Researcher: The target is a putative secreted protein from Actinophytocola: MTLALPENPATGFRWRLTSPLAVVSDEYFPSGTAPGGAGERVFVLLVAAAGRHEVLAELTRPWESTVKDVRTFVVDAS

The starting nanobody, numbered sequentially along its chain, is: QVQLQESGGGLVQAGGSLRLSCAASGGTSSIRAMAWFRQAPGKAREFAAGIFTRISNTDYEDSVKGRFTISRDNAKNTMYLQMNSLKPEDTAVYYCAATTGYNVPDFEPLELYSYWGKGTQVTVSS

In silico complex, binder last:
Amino acid sequence: MTLALPENPATGFRWRLTSPLAVVSDEYFPSGTAPGGAGERVFVLLVAAAGRHEVLAELTRPWESTVKDVRTFVVDAS
Amino acid sequence: QVQLQESGGGLVQAGGSLRLSCAASGGTSSIRAMAWFRQAPGKAREFAAGIFTRISNTDYEDSVKGRFTISRDNAKNTMYLQMNSLKPEDTAVYYCAATTGYNVPDFEPLELYSYWGKGTQVTVSS
């Protein structure tokens, strides 16, 4: 399963997950615009078990306690 | 610094119940997952139950499923372990553990947890 989230690394903010599912890939893909522009951070999650899984994504900087944005995803695997 | 303090241990007869508490203080907003571990005499410390602080997922070691319930009161920064139908093999020191880390796909690895309580003794007599 893939989650793609808008991110601008020039700001120092980065998406981090709280997830019961293993994160098998965590990569940033630029938009193809000028340097310093926004792109997407793409997470690939391993869905090995059936059931309902909740994934929390937080946009943070390592030197700050402030969470700039929060998103919740529900992964419902049969 | 995150500090953890367990309470609620004691002596109980087989079939009885106990409720353990783990009060967290200092920097608690950064805690993302917590767990209970236990260590029986002469054995390695092993995972019993785990809980996220911000999502609803929990997990249990197979031998305690259906008997133990982990929960958390976010307002009090306190985690609980309700232990029912206790057996003599549940006798152990129970430790509270916490992590501020991200990407917790598995509660079981000891190295995941940076903060530990001193433990509380649970003794189940037959």

Modeller: Every structure and outcome here is a computer prediction, with nothing measured in a lab.

Researcher: Binder N57 rests against target P20, and binder Y102 against target R16 and L17. Is N57->Y + Y102->R a good or bad idea for binding?

Modeller: A bad idea: predicted binding drops, so the start remains the working design. No reliable pose emerges, and neither replacement can be blamed alone.

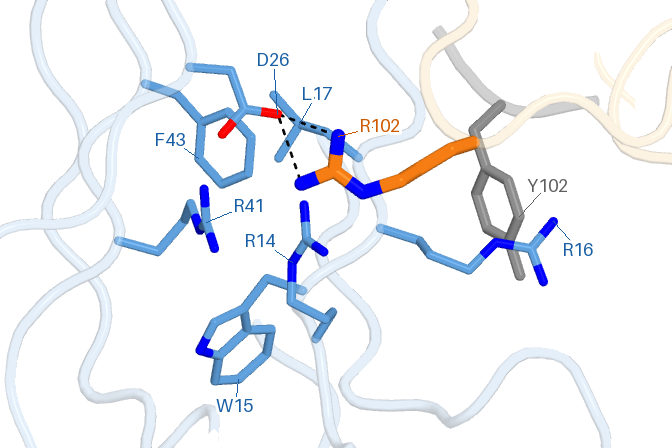
Binder Y102->R near target R16, L17 and D26, with the old side chain gray, the new one orange and target residues blue. These views use one predicted model apiece and draw its polar contacts as dashes; some don't hold up in repeat predictions, and the text doesn't count them.

Researcher: Binder N103, in CDR3, makes a backbone-to-backbone hydrogen bond with target L17. True or false: N103->W strengthens binding.

Modeller: False; modelled binding weakens, and N103 stays. The binder's placement becomes uncertain, perhaps because the broad, rigid indole fits poorly here.

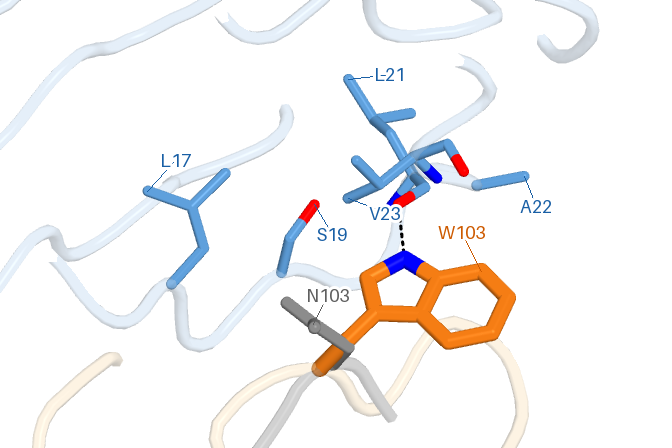
Binder N103->W beside target L17, S19, L21 and V23.

Researcher: Binder I55 touches target T18, P20 and E54, while binder Y102 meets target R16 and L17. How does I55->T + Y102->L rank against the working design?

Modeller: Level in the predictions, so it is not adopted. T55 retains only target E54, while L102 touches target R16 and bonds to the S19 backbone. Binder N57 gains a hydrogen bond to target E54, but the binder loses its salt bridge to E58 and its backbone bond to L17. Gains and losses may cancel.

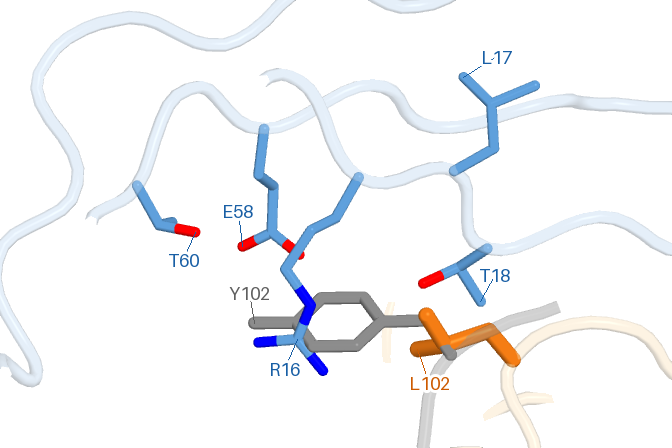
Binder Y102->L near target R16, L17 and T18.

Researcher: Binder R32, in CDR1, forms that salt bridge with target E58, and binder V104 grazes target S19 and P20. How does R32->Q + V104->I alter recognition?

Modeller: Predicted recognition improves greatly, and this becomes the working design. Q32 only brushes target T18, while I104 pairs its backbone with target S19. Binder R54, N57 and Y102 gain hydrogen bonds to target T18, the E54 backbone and R16 respectively, and binder N103 releases target L17. The loops seem to settle differently, though this step cannot separate the two replacements.

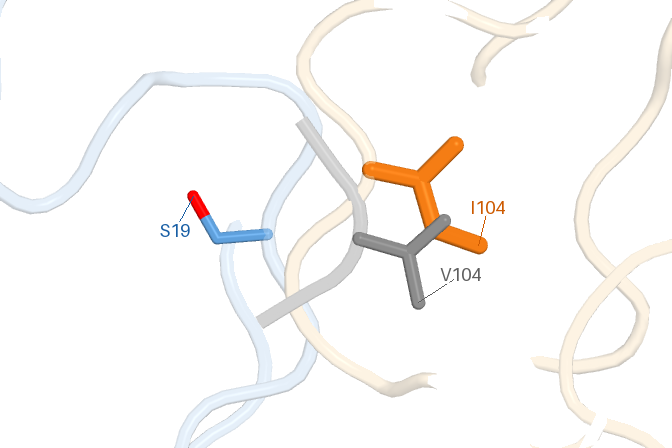
Binder V104->I beside target S19.

Researcher: Binder N57, in CDR2, now touches target P20 and bonds to the E54 backbone. Does N57->L leave binding better or worse?

Modeller: Much worse, as computed, so N57 stays. No dependable pose is found. Leucine is similar in size but lacks the amide, so the missing hydrogen bond is a likely cause.

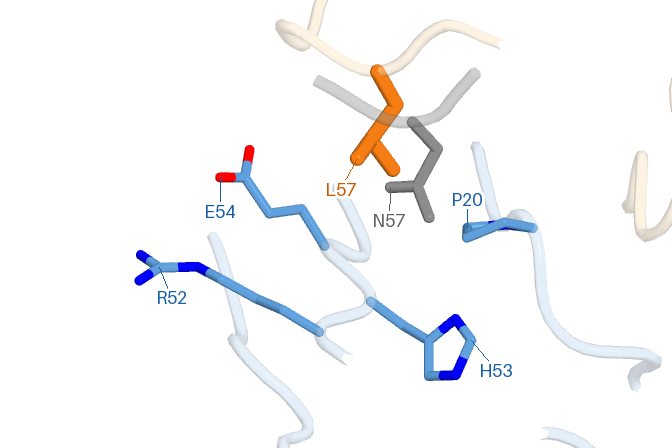
Binder N57->L near target P20, H53 and E54.

Researcher: Binder I104 holds target S19 backbone to backbone. Is I104->M a good idea?

Modeller: No, predicted affinity falls sharply, and I104 is retained. M104 makes the same backbone bond, so the contacts do not explain the loss.

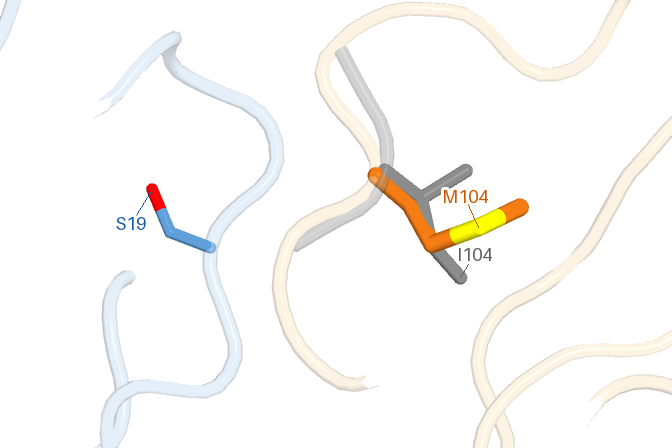
Binder I104->M beside target S19.

Researcher: Binder I55 lies against target P20 and E54. True or false: I55->H tightens binding.

Modeller: False; binding is expected to be far weaker, and the replacement is dropped. The model cannot place this variant reliably. A flat, polar ring may be a poor substitute for branched hydrocarbon beside the target's proline.

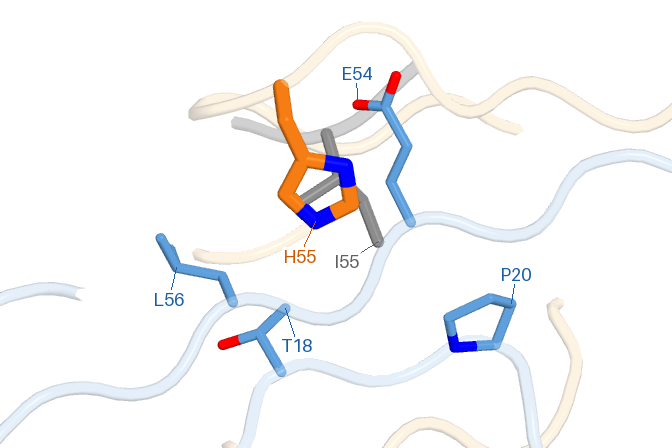
Binder I55->H among target T18, P20, E54 and L56.

Researcher: Back to binder I104 and its backbone bond with target S19. Where does I104->L rank?

Modeller: Far below the working design in predicted binding, so I104 stays. There is no trustworthy pose. Isoleucine, like the original valine, branches at the beta carbon, whereas leucine and methionine do not. That branching may favor the extended backbone that pairs with the target.

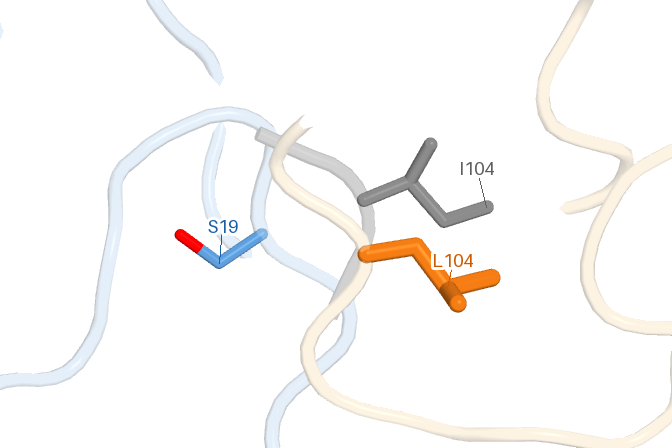
Binder I104->L next to target S19.

Researcher: Binder F52 covers target T18, S19 and P20, and binder I104 still bonds to target S19. What does F52->P + I104->F do to recognition?

Modeller: Modelled recognition worsens greatly, and both are discarded. The binding geometry is unresolved. Proline removes an aromatic surface and constrains the backbone, while phenylalanine adds bulk without beta branching; either could be responsible.

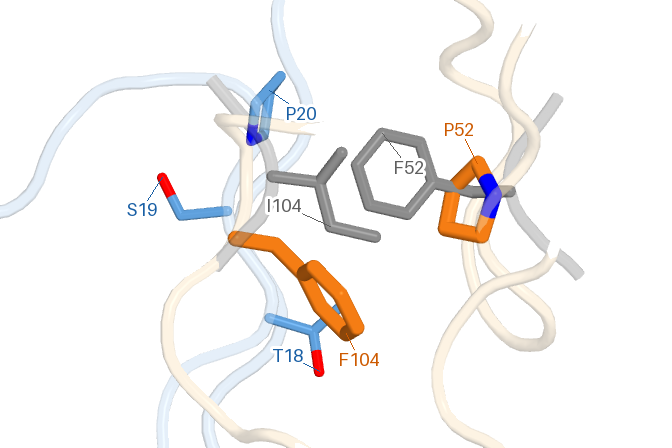
Binder F52->P + I104->F with target T18, S19 and P20.

Researcher: Binder N103 now hydrogen-bonds to the backbone of target S19 and L21 and touches V23. Is binding better or worse with N103->R?

Modeller: Better, by prediction, and R103 joins the working design. It keeps the contact with target V23 and forms a salt bridge with target D26. Reaching that carboxylate with a long, flexible, positive side chain probably outweighs the lost hydrogen bonds.

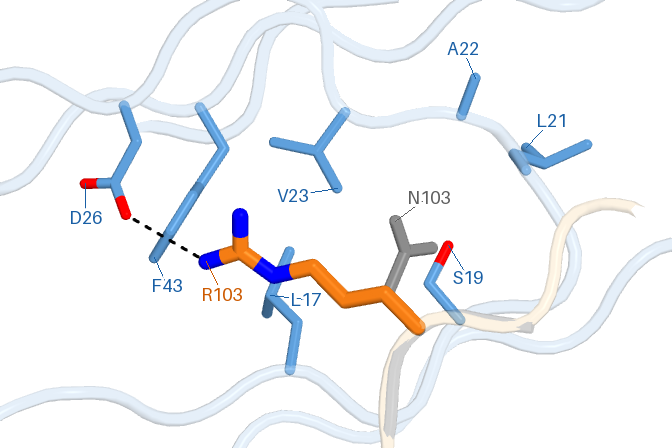
Binder N103->R near target S19, L21, V23 and D26.

Researcher: Binder G101 has no consistent contact with the target. G101->R: good idea or bad?

Modeller: Good; computed affinity rises, and R101 is carried forward. It makes no lasting contact either, so the interface offers no direct explanation. Replacing glycine might restrict the flexibility of CDR3.

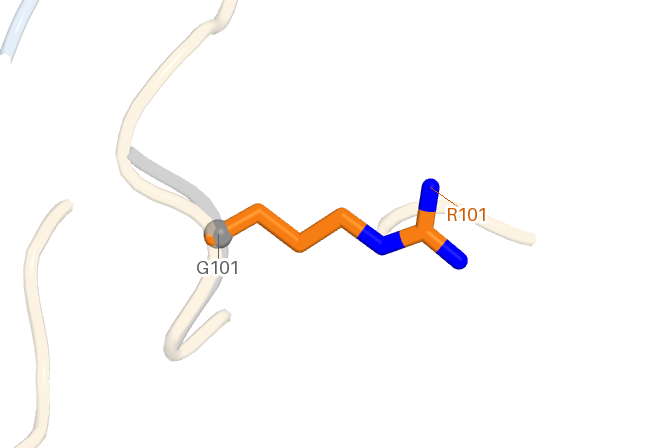
Binder G101->R, with no target residue close enough to draw.

Researcher: Binder F52 sits on target T18, S19 and P20. Binder R54 bonds to target T18, touches L56 and pairs with E58, close to the like-charged R16. True or false: F52->L + R54->K strengthens binding.

Modeller: False; predicted binding is much weaker, and neither is kept. No convincing pose remains. Leucine may lack the ring's coverage, or lysine the guanidinium's ability to bond in several directions, but this step cannot say which matters.

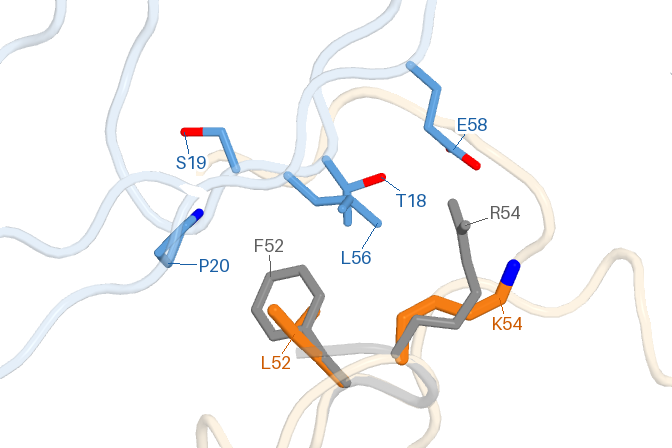
Binder F52->L + R54->K laid onto the earlier design's pose, near target T18, P20, L56 and E58.

Researcher: Binder I55 contacts target T18, P20, E54 and L56, and binder R103 engages target V23 and D26. How does I55->L + R103->N rank?

Modeller: Far below the working design in the predictions, so it is set aside. L55 loses target P20 and L56. N103 still touches target V23 and bonds to the S19, L21 and V23 backbone, but the salt bridge is gone. Undoing the earlier gain at 103 probably costs something, and looser packing at 55 may add to it.

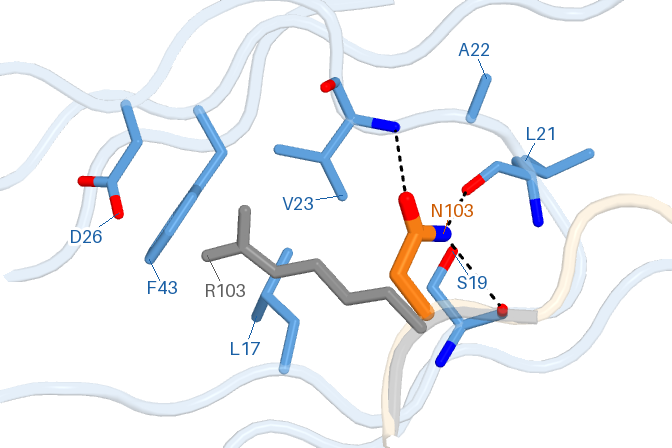
Binder R103->N near target S19, L21, V23 and D26.

Researcher: Binder N57 still meets target P20 and the E54 backbone. Binder Y102 now lies against target R16 and T18, bonding to R16 and the S19 backbone. How does N57->Y + Y102->R alter recognition in this setting?

Modeller: Predicted recognition worsens, and the working design stands. Y57 keeps target P20 but loses the backbone bond, and binder S56 loses a hydrogen bond to target E54. R102 keeps the packing and backbone pairing and adds a hydrogen bond to target T18 and a salt bridge to E58, but sits near the positive R16. That repulsion, or the losses in CDR2, may outweigh the additions.

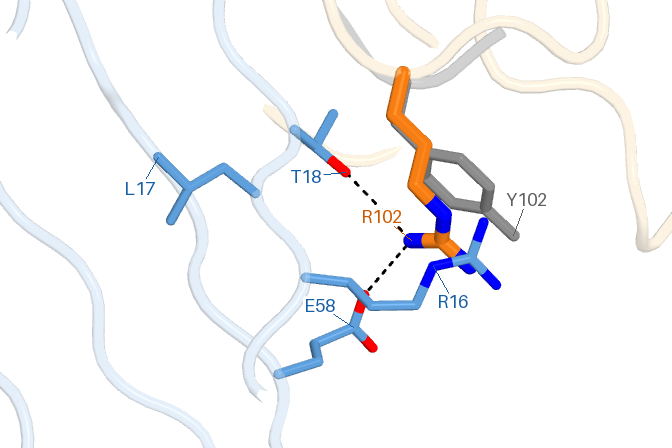
Binder Y102->R with target R16, T18 and E58.

Researcher: Binder S56 hydrogen-bonds to target R52 and E54, and its backbone also bonds to E54. Better or worse with S56->I?

Modeller: Neither; computed binding is about equal, and S56 stays. I56 keeps the backbone bond and leans on target E54. Binder N57 gains a bond to target H53, while binder I55 loses target L56. The backbone may matter more here than the hydroxyl.

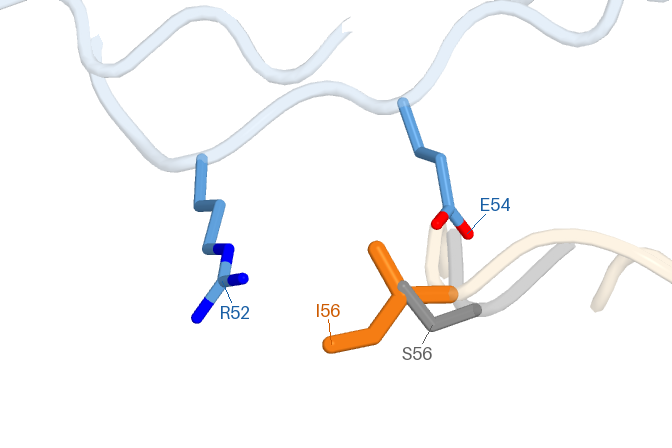
Binder S56->I beside target R52 and E54.

Researcher: With binder N57 touching target P20 and bonding to the E54 backbone, is N57->I a good or bad idea?

Modeller: Bad; expected binding drops steeply, so N57 remains. The variant finds no secure placement. As with leucine, a hydrocarbon side chain presumably cannot replace the amide's hydrogen bond.

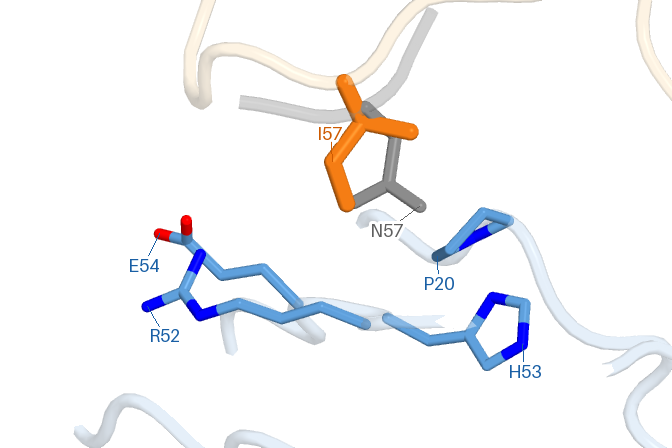
Binder N57->I laid onto the earlier design's pose, near target P20, H53 and E54.

Researcher: Binder I55 nestles among target T18, P20, E54 and L56. True or false: I55->T alone improves binding.

Modeller: False; modelled binding weakens greatly, and I55 is kept. The pose is uncertain, but smaller, polar threonine probably fills this patch poorly. It was tolerated alongside Y102->L in the starting design, so its cost appears to depend on the surrounding sequence.

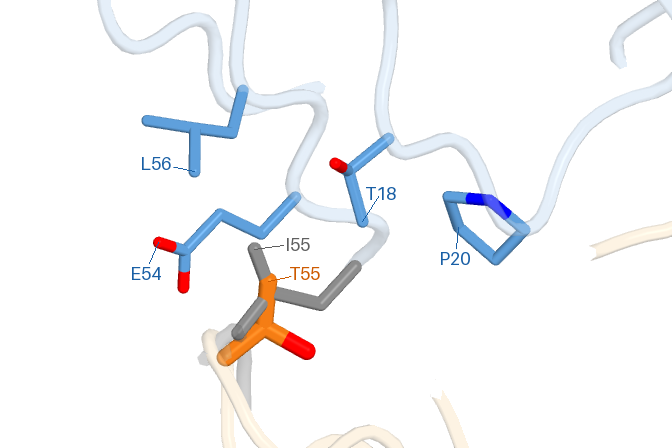
Binder I55->T laid onto the earlier design's pose, among target T18, P20, E54 and L56.

Researcher: Which design comes out best overall?

Modeller: The one carrying R32->Q + G101->R + N103->R + V104->I, which has a confidently modelled interface and is predicted to bind far better than the start: QVQLQESGGGLVQAGGSLRLSCAASGGTSSIQAMAWFRQAPGKAREFAAGIFTRISNTDYEDSVKGRFTISRDNAKNTMYLQMNSLKPEDTAVYYCAATTRYRIPDFEPLELYSYWGKGTQVTVSS

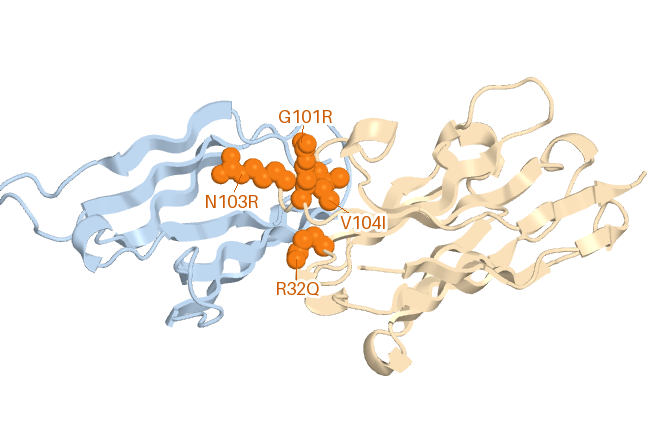
The whole final complex, with the target pale blue, the binder pale orange and side chains that differ from the start as orange spheres.

Researcher: What does this target want from a binder?

Modeller: The predictions favor CDR2 and CDR3 gripping the target's T18, S19 and P20 stretch together. In CDR2, they favor isoleucine at 55 against target P20 and L56, and asparagine at 57 for the target's E54 backbone. Binder F52 supplies aromatic packing and R54 a salt bridge to target E58, though neither was replaced alone. Position 56 accepts serine or isoleucine.

In CDR3, they favor binder Y102 and beta-branched I104 pairing with the target's S19 backbone, binder R103 reaching target D26, and binder P105 resting on target A22. Arginine at 101 helps without a steady contact, while glutamine at 32 is supported only in combination with I104.

They disfavor hydrophobic replacements at 57, polar ones at 55 in the improved designs, tryptophan at 103, and methionine or leucine at 104. Even a replacement as conservative as isoleucine to leucine can cost much of the predicted binding.